An exposed phenylalanine, flanked by histidines and arginines, marks the site considered here on a DUF6894 domain-containing protein from Methylobacteriaceae. A 94-residue minibinder meets this surface with its second and third helices and the loop between them. All structures and binding outcomes described here are computed rather than measured.

Target sequence: MAKYRFHCTNGLECVFDARGTEVRATARLVDRARKVASDVRQSLANRTDWAEWRVSVHDLSGRRVLVQPFVQPFEKASGRARAA

Starting binder sequence: MDNKVIKLFIKYIEKLKKRAKKAGDKRLQNKLEQLYGFLEELEEEGEELTPSDFEFFLDFIRKVLKGRTKSLFRFAGNSEEFRKEIEKIFKKYQ

A model of the two together, with the target as the first chain:
Amino acid sequence: MAKYRFHCTNGLECVFDARGTEVRATARLVDRARKVASDVRQSLANRTDWAEWRVSVHDLSGRRVLVQPFVQPFEKASGRARAA
Amino acid sequence: MDNKVIKLFIKYIEKLKKRAKKAGDKRLQNKLEQLYGFLEELEEEGEELTPSDFEFFLDFIRKVLKGRTKSLFRFAGNSEEFRKEIEKIFKKYQ
Repeated sequence: MAKYRFHCTNGLECVFDARGTEVRATARLVDRARKVASDVRQSLANRTDWAEWRVSVHDLSGRRVLVQPFVQPFEKASGRARAA
Repeated sequence: MDNKVIKLFIKYIEKLKKRAKKAGDKRLQNKLEQLYGFLEELEEEGEELTPSDFEFFLDFIRKVLKGRTKSLFRFAGNSEEFRKEIEKIFKKYQ
């Protein structure tokens, strides 16, 4: 189990994560990043540029281990509303 | 990165916030407030600023300041001192 920070940005705005979150295994980072993105979308409602937003996942040893887009290409194409 | 560096960044962000307020640049004020809040929370929690967090933070600062450095320097009087400190930090972490 290791701690990671999940910063979010569209290149012009940032939501910084000072505390971070413990994640049991690196395989779960994508799912956790998707949850973080969902939480940010709910907090910053009324944005139209979610396709520009990404989660930058950093470990505490000083590495950026994942960059996860807020919106996947297939999610944009599906037209199905996702759960809040 | 230790608390000494975090405190240094807090001091320089405070100077930038004052300069942005004098310039009437509300968008820059908001961005600097986000940076300030992040650094203050790290200090309060006793957390460290890791190298990857620092690079992410510097990249954001570069983008925030890129089109505005002239206005900040014109109002600040100590813009050369600030620029030298930022350059020193970039050298240390490049």

Each candidate is made from the current lead, initially the starting design, and compared with it. Mutations are always in the binder, and target residues are labelled as such.

Candidate 1 carries F38R/E48D. F38, in helix 2, rests against target H7, F16 and A18, while the backbone of loop residue E48 hydrogen-bonds to target R5. Predicted binding is weaker, and no reliable pose emerges. Putting a charge in place of a ring beside target F16 is a plausible cause, but the two mutations are not separated.

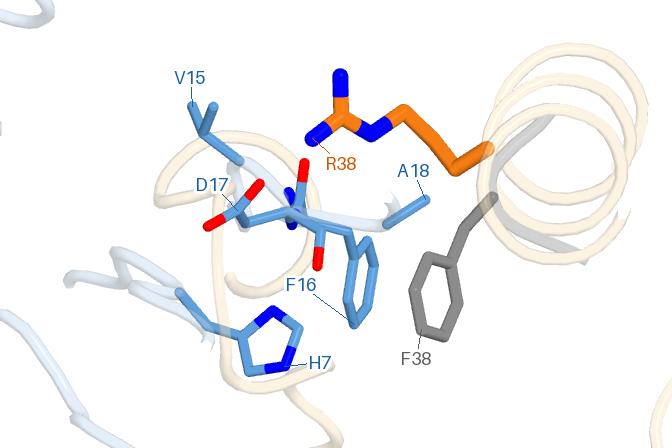
F38R laid onto the earlier design's pose near target H7, F16 and A18, with the old side chain gray, the new one orange and target residues blue. Here and below, any dashes link polar atoms that lie close in one sampled model; some don't hold up in repeat predictions, and the text doesn't count them.

Candidate 2 combines L42M/S52D. L42, in helix 2, touches target A18, and S52, early in helix 3, hydrogen-bonds to target H58 and lies against target G62 and R63. The pair comes out behind in the prediction, with its placement uncertain. Partly burying a carboxylate at position 52 may be costly, although the methionine could also contribute.

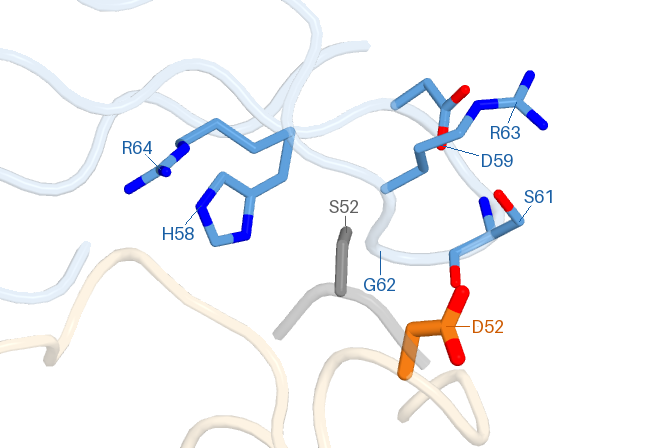
S52D beside target H58, G62, R63 and R64.

Candidate 3, F38L, substitutes an aliphatic side chain for the ring that meets target H7, F16 and A18. Predicted binding weakens, and the complex cannot be modelled with confidence. Hydrophobicity alone seems insufficient here, perhaps because leucine lacks a flat face to present to the target's rings.

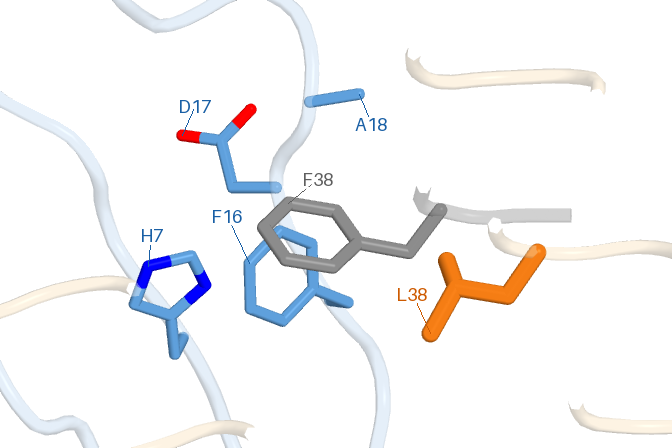
F38L with target H7, F16, D17 and A18.

Candidate 4, F38Y, adds a hydroxyl to that same ring. The prediction is essentially unchanged, so the starting design remains the current lead. Tyrosine keeps the original contacts and reaches target D17, and binder F57 now meets target H7 and F16. Retaining the six-membered ring probably preserves the fit, while the added contacts bring no evident gain.

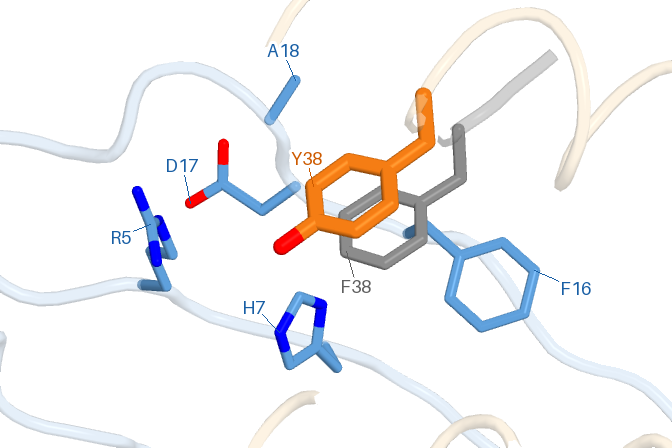
F38Y among target H7, F16, D17 and A18.

Candidate 5 introduces F60V in helix 3, where phenylalanine covers target E13, C14 and F16. It comes out about level in the prediction and is not retained. No dependable pose is available, so contacts cannot explain why the smaller side chain is tolerated.

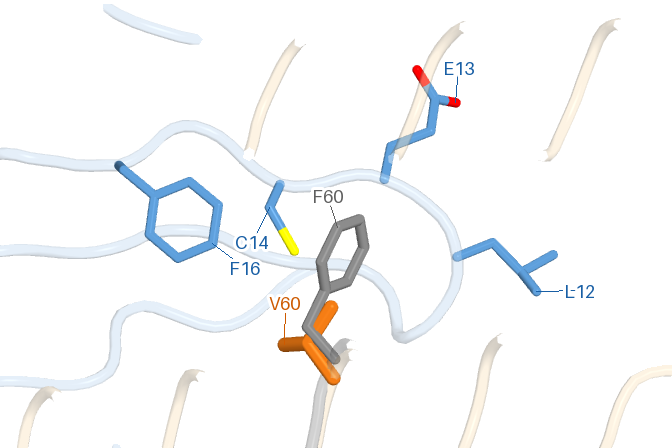
F60V facing target L12, E13, C14 and F16.

Candidate 6, S52Y, replaces the serine that hydrogen-bonds to target H58 alongside target G62 and R63. Binding is predicted to be weaker. The new contacts are uncertain, but a bulky ring may not fit where helix 3 approaches this target loop.

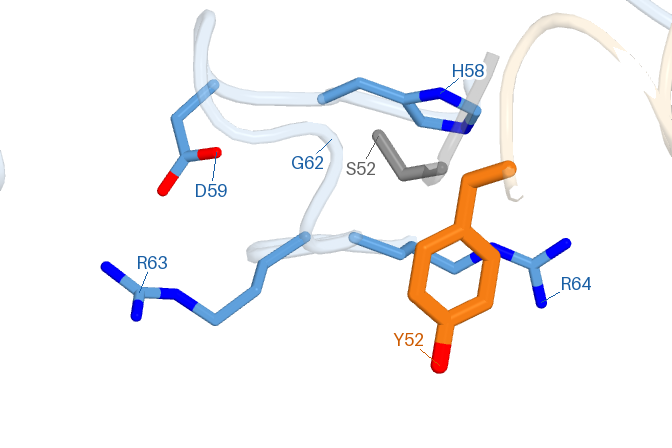
S52Y near target H58, G62, R63 and R64.

Candidate 7 carries L35Q/S52V, changing the same serine and a helix 2 leucine that touches target F16. Predicted binding is about the same, and neither mutation is kept. Q35 still meets target F16, now joined by binder Q34, and V52 sits against target H58, G62 and R64. Position 52 loses its hydrogen bonds to target H58, but binder T50 gains one. Binder K31, F56 and F60 lose contact with target L12, H58 and E13, respectively, so gains and losses may cancel.

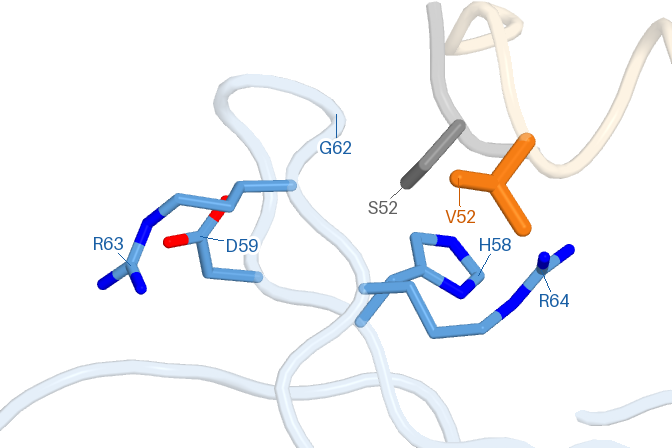
S52V alongside target H58, G62 and R64.

Candidate 8 is L42W/T50Q. L42 contacts target A18, and T50, in the binder's loop, leans on target L60. This candidate falls behind in the prediction and has no well-defined pose. Both replacements are larger and could crowd the interface, though neither can be singled out.

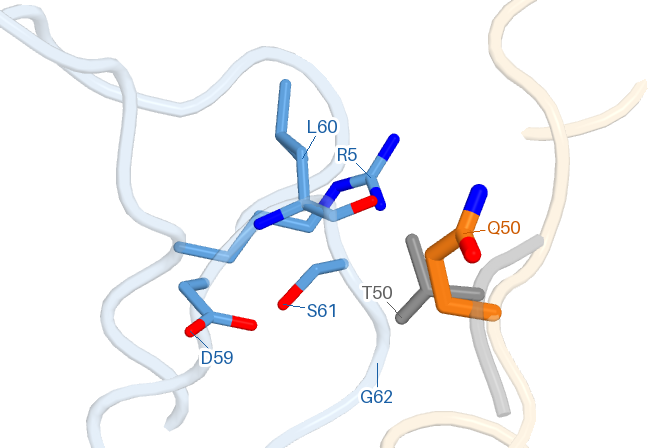
T50Q with target R5, D59, L60 and G62.

Candidate 9 carries E47M/F56Y. Loop residue E47 forms salt bridges with target K3 and R5, while F56, in helix 3, nestles among target H7, T9, C14, F16, S56 and H58. Predicted binding is weaker, with the geometry unresolved. Lost charge pairing, a hydroxyl forced into a close-fitting site, or both could be responsible.

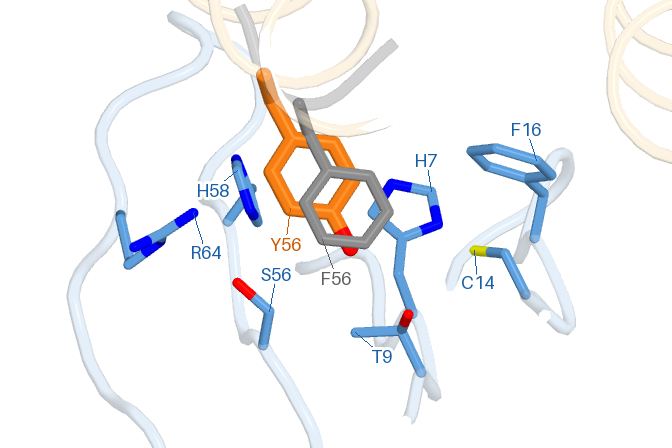
F56Y among target H7, T9, C14, F16, S56 and H58.

Candidate 10 combines E45K/D53E. E45, in helix 2, pairs with target R19, and D53, in helix 3, forms a salt bridge with target R5 and hydrogen bonds with target H7 and H58. Predicted binding is much stronger, and this candidate becomes the current lead. K45 trades its salt bridge for a hydrogen bond to the backbone of target A18. E53 keeps the bonds to target R5 and H7 and now lies against both histidines. Nearby, binder L42 shifts from target A18 to R5, binder Q34 reaches target F16, and binder S52 gives up some contact with target H58 while bonding to the backbone of target R63. Glutamate's extra methylene may improve packing without sacrificing the charge pair, but the gain cannot be assigned to either mutation alone.

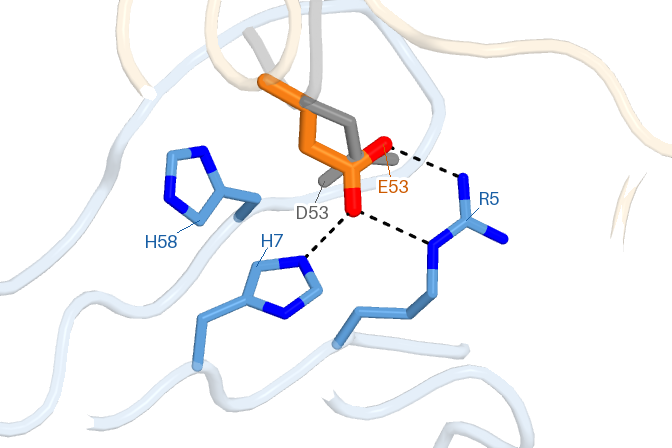
D53E beside target R5, H7 and H58.

Candidate 11 adds E47L to the current lead, replacing the carboxylate that pairs with target K3 and R5. It comes out far behind in the prediction and cannot be placed reliably. This single mutation suggests that the basic patch needs an acidic partner, consistent with the result for E47M/F56Y.

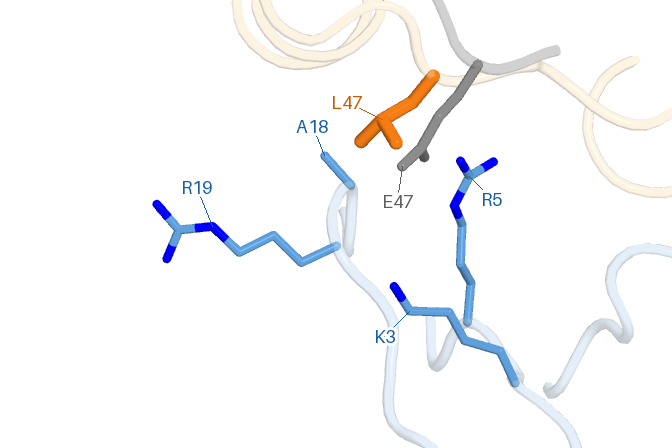
E47L near target K3, R5, A18 and R19.

Candidate 12, F38W, enlarges a ring that in the current lead touches target H7, F16, D17 and A18. Predicted binding is much weaker. Tryptophan keeps most of this packing and hydrogen-bonds to the backbone of target D17, but binder L42 and P51 lose contact with target R5 and G62, respectively. The larger ring may displace the binder enough to outweigh the new bond.

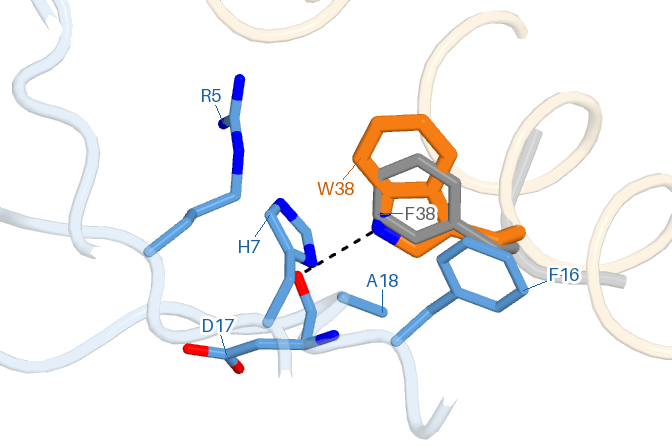
F38W with target R5, H7, F16, D17 and A18.

Candidate 13, F60Y, alters the ring lying across target L12, E13, C14 and F16. It comes out ahead in the prediction and is carried forward as the current lead. Tyrosine retains these contacts except that with target L12 and shows no new hydrogen bond. A hydroxyl may suit a partly exposed edge, but the contacts do not explain the gain.

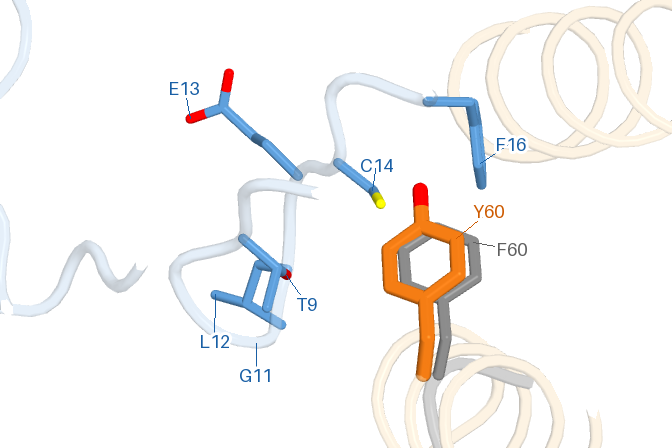
F60Y facing target L12, E13, C14 and F16.

Candidate 14 introduces F57L in helix 3, where phenylalanine touches target H7 and F16. Predicted binding is stronger, and the mutation joins the current lead. Leucine contacts only target F16. A smaller hydrophobic side chain may leave neighbouring binder residues more room to settle around target H7.

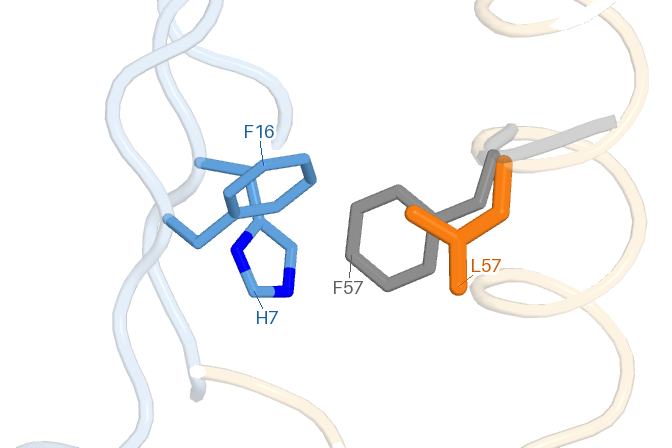
F57L beside target H7 and F16.

Candidate 15 repeats F38W, now with L57 and Y60 present and with F38 still against target H7, F16, D17 and A18. The prediction places it behind the current lead. Tryptophan keeps all these contacts and bonds to the backbone of target D17, and binder K45 no longer sits close to the like charge of target K3. These apparently favorable changes do not account for the loss, although excess bulk remains a possible cause.

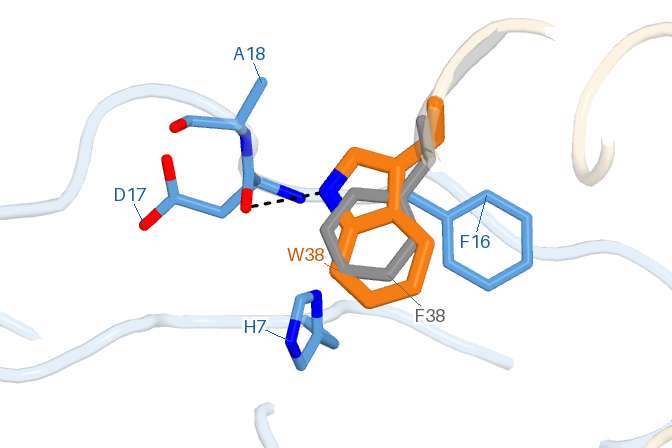
F38W among target H7, F16, D17 and A18.

Candidate 16, E41K, reverses the charge of a helix 2 residue whose only contact is with target A18. Binding is predicted to be far weaker, and no trustworthy pose results. Although E41 forms no salt bridge, lysine here may be repelled by target K3, R5 and R19, or by binder K45 one helical turn away.

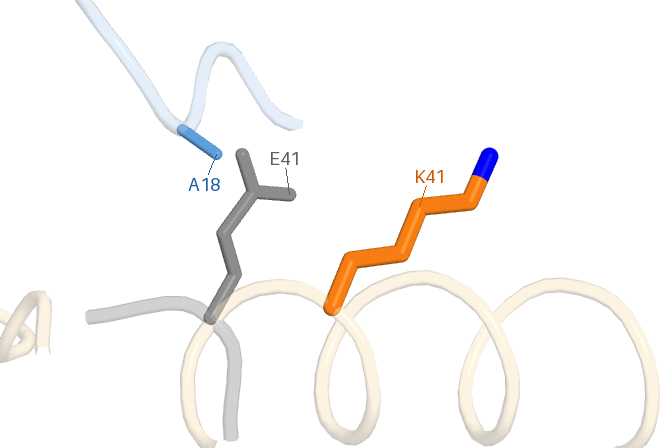
E41K next to target A18.

The best design overall is candidate 14, which carries E45K/D53E/F57L/F60Y. Its interface is modelled with confidence, and its predicted binding is much stronger than that of the starting design.

Final binder sequence: MDNKVIKLFIKYIEKLKKRAKKAGDKRLQNKLEQLYGFLEELEEKGEELTPSEFEFLLDYIRKVLKGRTKSLFRFAGNSEEFRKEIEKIFKKYQ

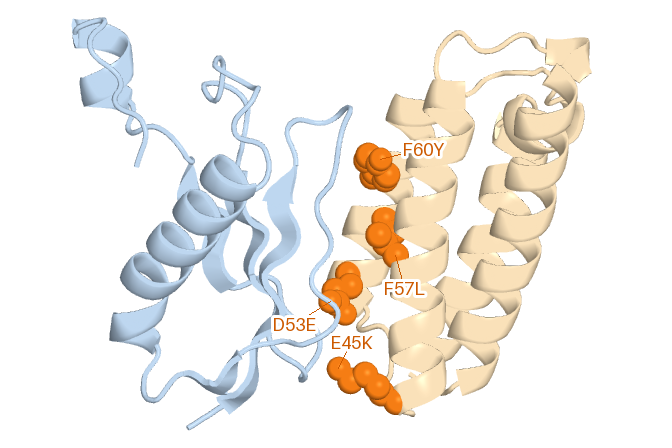
The whole final complex, with the target pale blue, the binder pale orange and the side chains that differ from the start as orange spheres.

The predictions favor a binder that covers target H7, C14 and F16 with hydrophobic side chains of well-matched size. On the binder, this means phenylalanine or tyrosine at 38, leucine rather than phenylalanine at 57, and tyrosine at 60. F56 makes broad contact with the target's strands, though it is never varied alone. Beside this cluster, the predictions favor an acid at 47 to pair with target K3 and R5, glutamate retained at 41, and E53 together with K45, which are assessed only as a pair. Position 52 appears to suit a small, uncharged side chain.

The changes to avoid, according to the predictions, are leucine or tryptophan at 38, a bulky ring at 52, loss of the acid at 47 and lysine at 41. An added hydrogen bond is not enough to recommend a mutation at this site, where side-chain size and the placement of charge appear to matter more.